# A nanobody against a bacterial formylmethanofuran dehydrogenase subunit E domain protein

The nanobody in this study covers a surface of helices and adjoining loops, where hydrophobic side chains lie among charged ones. That surface belongs to a bacterial formylmethanofuran dehydrogenase subunit E domain-containing protein. All structures and binding outcomes here are computed, not measured.

Target sequence: MMSYRTTLKEAVKFHGHLGPYLVLGLLAGALALKKLKCKKYFALDVKVFGANKKPKSCLIDGLQLSTGATYGKGNIRKLNNPVIKIKFRNRINNKTITLKFKDSLVQKLNKVKTHRNSEVLARKLYMEDYSELFNLESSI

Starting nanobody: QLQLVESGGGLVQAGGSMRLSCAASGSLDNYQDGWHRQAPGKQRELVAAIVLGGTLYDDSVKGRFTISRDNTKNTVYLQMNSLKVEDTAVYYCARVDDGFIGRRYWGQGTQVTVSS

Predicted structure:
Amino acid sequence: MMSYRTTLKEAVKFHGHLGPYLVLGLLAGALALKKLKCKKYFALDVKVFGANKKPKSCLIDGLQLSTGATYGKGNIRKLNNPVIKIKFRNRINNKTITLKFKDSLVQKLNKVKTHRNSEVLARKLYMEDYSELFNLESSI
Amino acid sequence: QLQLVESGGGLVQAGGSMRLSCAASGSLDNYQDGWHRQAPGKQRELVAAIVLGGTLYDDSVKGRFTISRDNTKNTVYLQMNSLKVEDTAVYYCARVDDGFIGRRYWGQGTQVTVSS
């Protein structure tokens, strides 16, 4: 039973602004929990590649909020990589999903130059179909 | 539980106007709303949305389309003015459950046909 949901409003309140990487972290984590049939908080390990510096590191706030995997619990960590990818592992059955951004999404993110345009993109991404955003590879 | 019912589509001449409605059942809280469209042989695309009170529009409809929401009727509208033949599509309203971002609700779709 999923007992708690993080709303977009709550995520912005925690993070301090509405940004595209915050939104992408929210979406990616929610998709991973659904695909892995994994409970929030304790049963999931998250490895975040290529998101070590702002603005990309804002992805981590979104992932923590959506998955409940946190640095404090030690079940999320960041690693170096030239491109963003996120590995999710269900600790119970060891099944995994690797999530990457579609090229079209990366192009949109690279074009954002201002704070206002980043908010507009974040709103658009929140309403997009997952199939427009992510490539998934699974060991299921 | 949550059901979305679109209405208001049909045939219209180029240059004309049309208003689409999307009536929702269930809770009004913590949802973000949008309109998508799908032309024959093309991918579904976001046309307009209201997210955290902010509106956004695809560049192809800016200045011509207006999205709005009436919370007393739990209804989302798309006002379409200065319609063009290329606006011809099936229009879908969508609602994202803010708490579980993977929960997306779609209406059945309504056909809009713009004739020259």

Residues are numbered sequentially along each chain, not by an antibody scheme. At the start, the binder's CDR2 lies against target L8, K9, R123, K124 and M127. Its CDR3 reaches from target R5 across Y126 to L26, L27 and Y130. Each variant is made from, and compared with, the best design so far.

## 1. D98N

The binder is changed by D98N, and predicted binding is impaired. In CDR3, D98 hydrogen-bonds to target Y126 and the L8 backbone. Asparagine keeps the backbone bond and contact with T7 but loses Y126, as does binder I101. Since the two side chains are similar in size, the carboxylate probably matters.

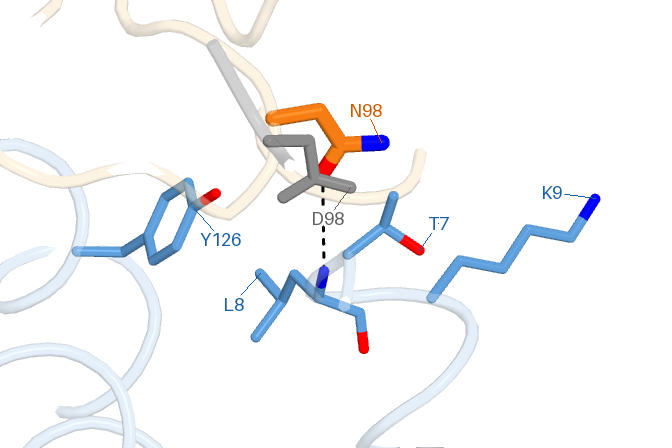
D98N, with the old side chain gray, the new one orange, and target T7, L8, K9 and Y126 blue. Dashes in these pictures mark polar contacts in a single prediction; the text follows the consensus of the predictions, so the two can differ.

## 2. V51L and L56N

After V51L and L56N in CDR2, the binder is predicted to bind far more loosely. L51 trades target M127 for L8 and Y126, while N56 keeps R123 but loses K124. Either extra bulk at 51 or polarity at 56 could be responsible.

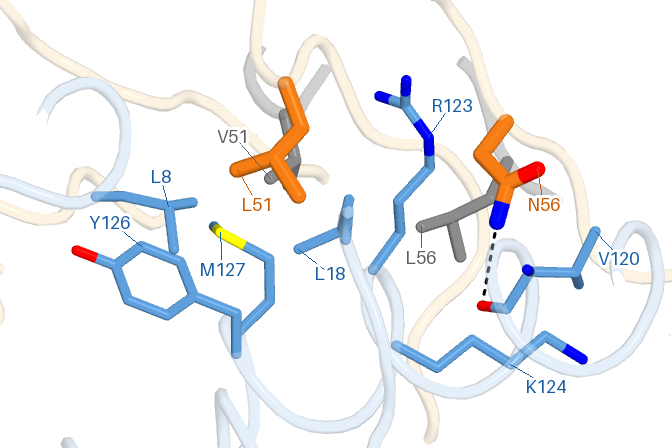
V51L and L56N beside target L8, R123, K124, Y126 and M127.

## 3. G34R and F100I

With G34R in CDR1 and F100I in CDR3, a large impairment is expected. Originally, G34 grazes target M127 and F100 rests on R5. The variant cannot be placed reliably on the target, so its contacts offer no explanation.

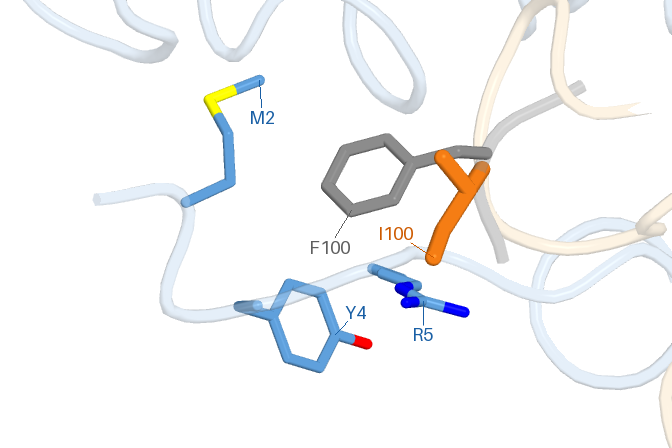
F100I, laid onto the earlier pose, near target M2, Y4 and R5.

## 4. N30S and G102I

The changes N30S and G102I enhance predicted binding. In CDR1, serine touches target T7 just as asparagine does. In CDR3, glycine's backbone hydrogen bond to target Y130 gives way to isoleucine packing against L26, L27 and A30. Covering this hydrophobic patch plausibly explains the gain, although neither change is tested alone. Both are carried forward.

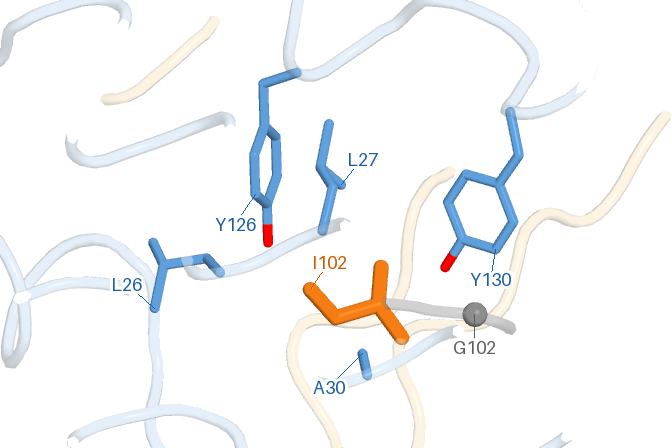
G102I among target L26, L27, A30, Y126 and Y130.

## 5. L52D

After L52D, the modelled binding is much weaker. The CDR2 leucine lies against target L8 and K9. Aspartate keeps L8 and adds a backbone hydrogen bond to R123, but loses K9. The likely cost is placing a charge where a nonpolar group fits, which new contacts at binder V51 and F100 do not offset.

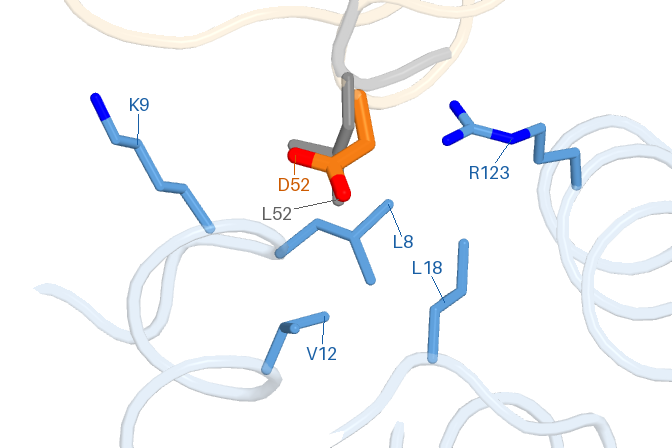
L52D beside target L8, K9 and R123.

## 6. D98E and I102M

Together, D98E and I102M bring a predicted impairment. Glutamate preserves both of aspartate's hydrogen bonds, while methionine leaves target L26, L27 and A30 for L31, K34 and Y130. Binder S30 also loses target T7. The longer side chains may displace CDR3, but their effects cannot be separated.

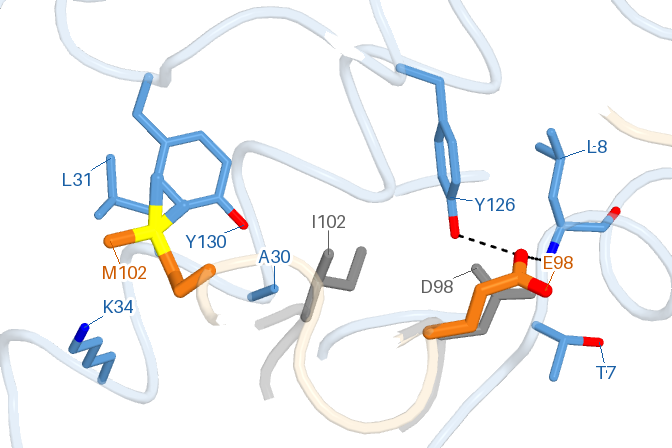
D98E and I102M with target T7, L8, L31, K34, Y126 and Y130.

## 7. L56V

The binder is changed by L56V, and computed binding improves. Valine retains leucine's contacts with target R123 and K124 and adds V120. Nearby, binder A49 now meets target M127, and the backbone of binder Y57 hydrogen-bonds to K124. A shorter hydrophobic side chain seems to let CDR2 settle closer to the helix. L56V is carried forward.

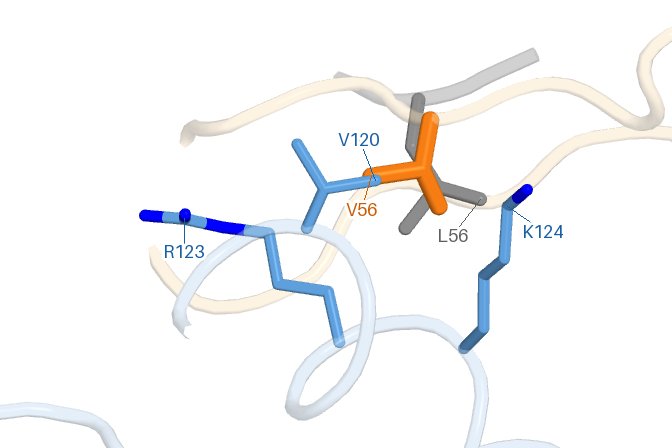
L56V against target V120, R123 and K124.

## 8. D29L and S30G

After D29L and S30G in CDR1, the binder is expected to hold far less tightly. The salt bridge from D29 to target R5 disappears, along with the contact between S30 and target T7. Binder I101 also parts from target L26, L27 and Y126, suggesting that the disturbance spreads into CDR3.

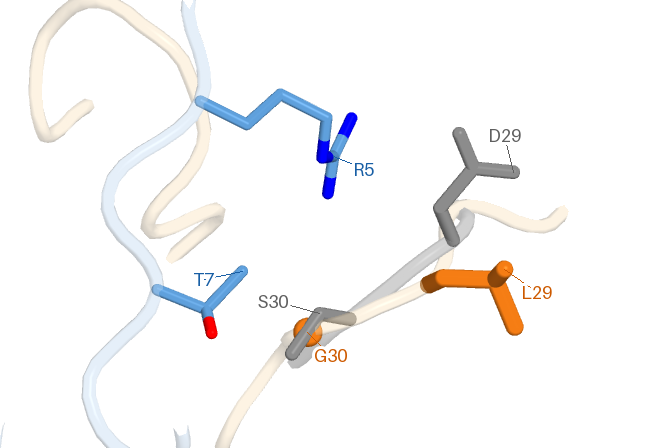
D29L and S30G near target R5 and T7.

## 9. V51T and D98G

For V51T with D98G, the prediction is a severe impairment. V51 normally contacts target R123 and M127, and D98 bonds to Y126. Threonine adds polarity and glycine removes the carboxylate, but without a dependable model of this complex the cause stays uncertain.

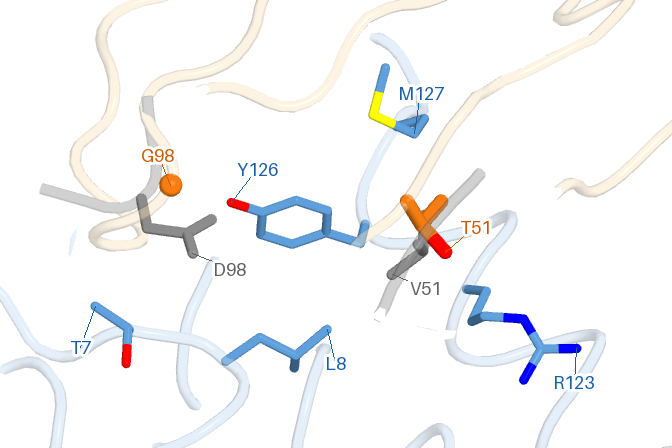
V51T and D98G with target T7, R123, Y126 and M127.

## 10. D98Y

The change D98Y sharply reduces predicted binding. Tyrosine leaves target T7 to lie against L27 and Y126 and bond to the E128 backbone. Binder I101 loses target L26 and L27, and the salt bridge from binder D29 breaks. The large ring apparently competes for the surface that I101 occupies.

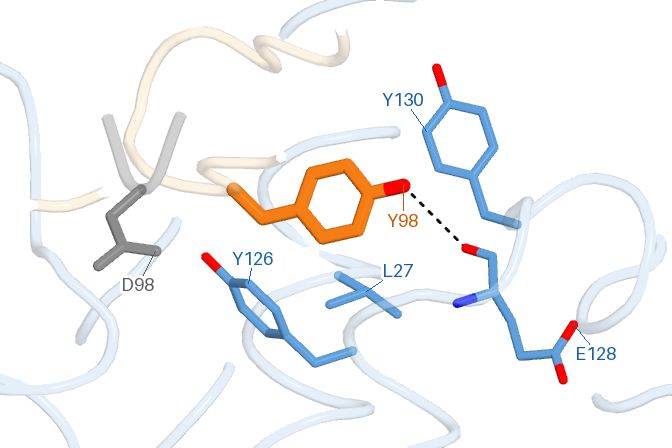
D98Y, with the old binder laid onto the new pose, beside target L27, Y126, E128 and Y130.

## 11. R104Y

After R104Y, the binder is predicted to bind much more weakly. This CDR3 arginine hydrogen-bonds to the target backbone at Y126, M127 and E128. Tyrosine keeps the bonds to Y126 and E128 but only rests against M127, and binder I101 loses target L26, L27 and Y126. A rigid ring may fit here only by shifting the loop.

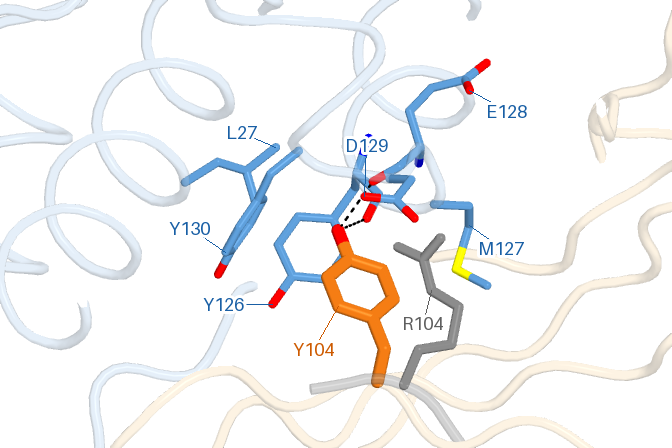
R104Y beside target Y126, M127 and E128.

## 12. R104K

R104K makes little predicted difference. Lysine keeps only the bond to the target M127 backbone, and binder D29 loses its salt bridge. A flexible, positive side chain may therefore matter more than the full set of hydrogen bonds. The best design so far retains arginine.

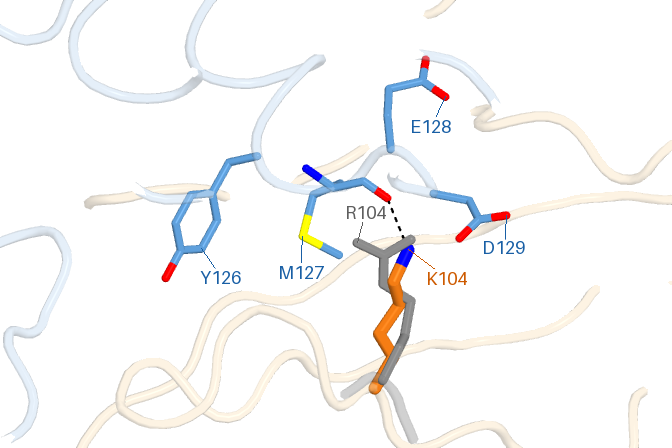
R104K beside target Y126, M127, E128 and D129.

## 13. A49F and V51Y

The binder is changed by A49F and V51Y, and computed binding falls steeply. Both original CDR2 residues are small and touch target M127. Aromatic rings could crowd that helix, though no trustworthy arrangement emerges to confirm it.

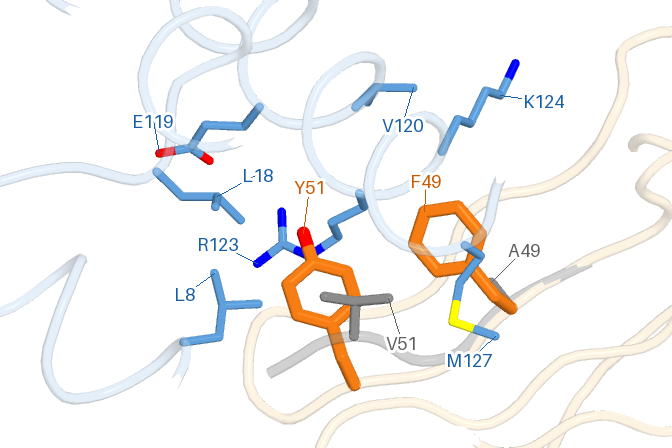
A49F and V51Y, laid onto the earlier pose, near target R123, K124 and M127.

## 14. V51Q and D98F

After V51Q and D98F, far looser binding is expected. Glutamine replaces a compact hydrophobic group beside target M127, and phenylalanine cannot make aspartate's side-chain bond to Y126. Either could hurt, but the binder's position is too uncertain to tell.

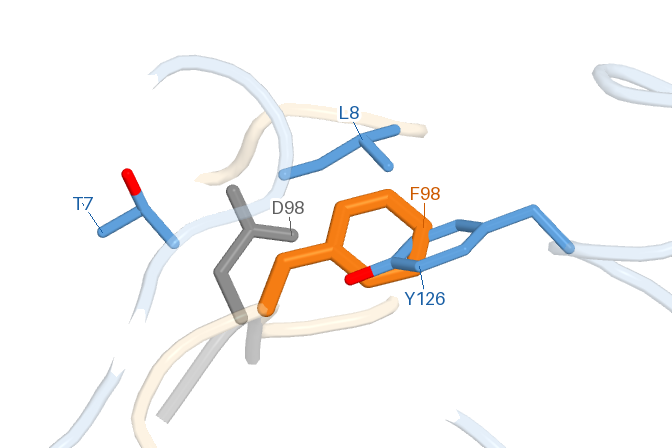
D98F, laid onto the earlier pose, near target T7, L8 and Y126.

## 15. D58I and A94L

D58I in CDR2 and A94L in CDR3 are roughly neutral in the prediction. L94 turns a marginal contact with target M127 into packing, while position 58 loses its faint contact with K124. Elsewhere, binder R44 gains a salt bridge to target D129, but D98 loses its bond to Y126 and I101 leaves L26 and L27. Gains and losses seem to cancel, and neither change is kept.

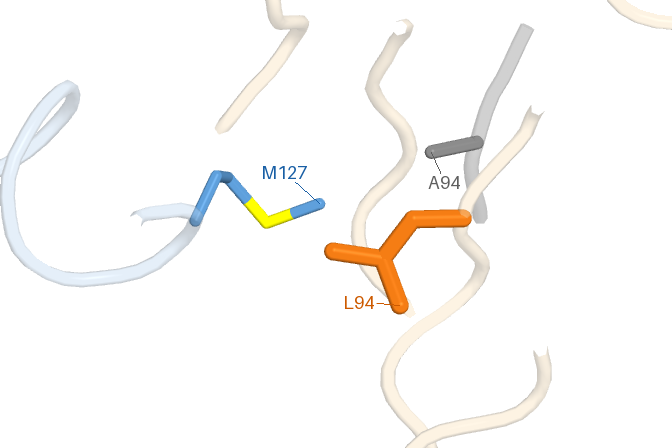
A94L beside target M127.

## 16. G54V and G99D

The changes G54V and G99D have almost no net effect on modelled binding. Where the glycines only brush the surface, V54 in CDR2 meets target R123 and D99 in CDR3 meets R5. Binder D29 loses its salt bridge to R5, perhaps offsetting these additions. Both glycines stay.

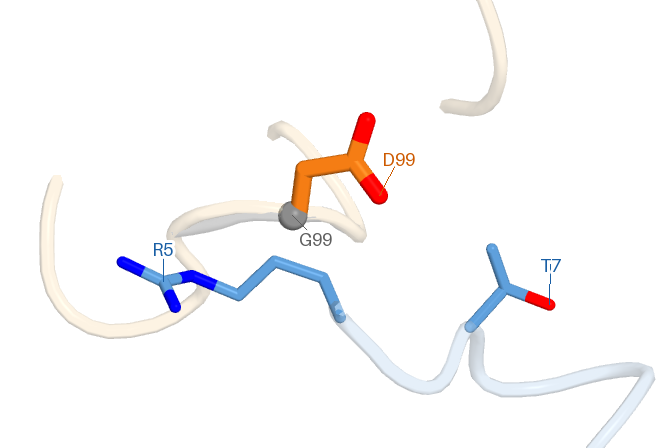
G99D near target R5 and T7.

## 17. G54R

After G54R, the binder is predicted to bind about as before. Arginine adds packing against target R123 but brings like charges together, and the effects may balance. The change is not kept.

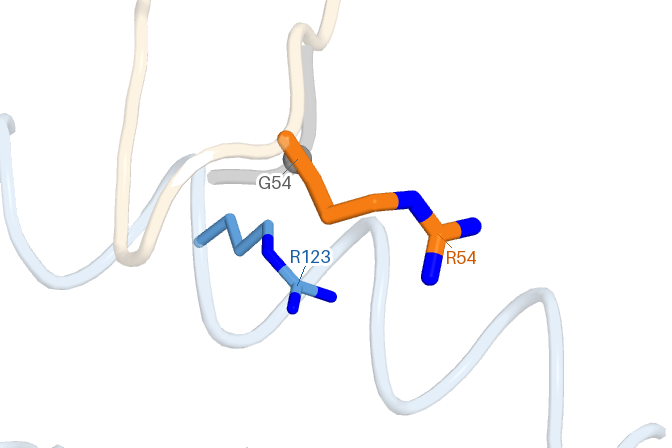
G54R beside target R123.

## The best design and what the target favors

The best design overall is variant 7, carrying N30S, L56V and G102I. Its predicted binding is far better than that of the start, and its interface is modelled with confidence.

Final nanobody: QLQLVESGGGLVQAGGSMRLSCAASGSLDSYQDGWHRQAPGKQRELVAAIVLGGTVYDDSVKGRFTISRDNTKNTVYLQMNSLKVEDTAVYYCARVDDGFIIRRYWGQGTQVTVSS

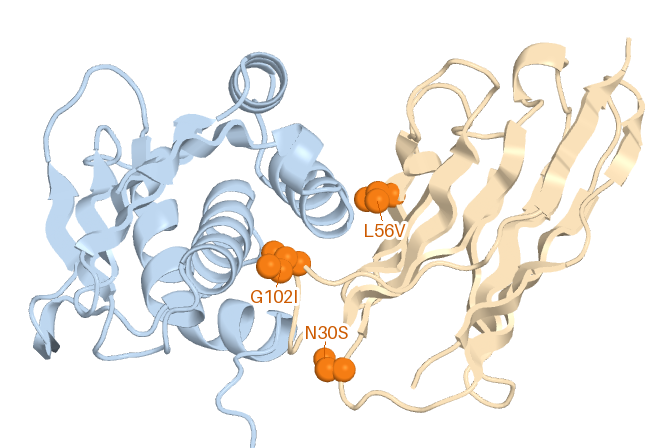
The final complex, with the target pale blue, the binder pale orange, and side chains that differ from the start as orange spheres.

In CDR3, the predictions favor isoleucines at 101 and 102, which together cover target L26, L27, A30 and L31. They also favor aspartate at 98 to bond with target Y126, and arginine or lysine at 104 to reach the backbone around M127. In CDR2, they favor compact nonpolar residues at 49, 51 and 56 along the target helix from V120 to M127, with leucine at 52 against L8 and K9. Binder D29 and D97 pair with target R5, although some variants lose the D29 bridge at little predicted cost.

The changes to avoid are a negative charge at 52, an amide or ring at 98, and tyrosine at 104. Extra bulk at 49 and bulk or polarity at 51 also look unfavorable, though that evidence comes only from paired changes. Added contacts at 54, 94 and 99 bring no clear predicted gain in the variants tried.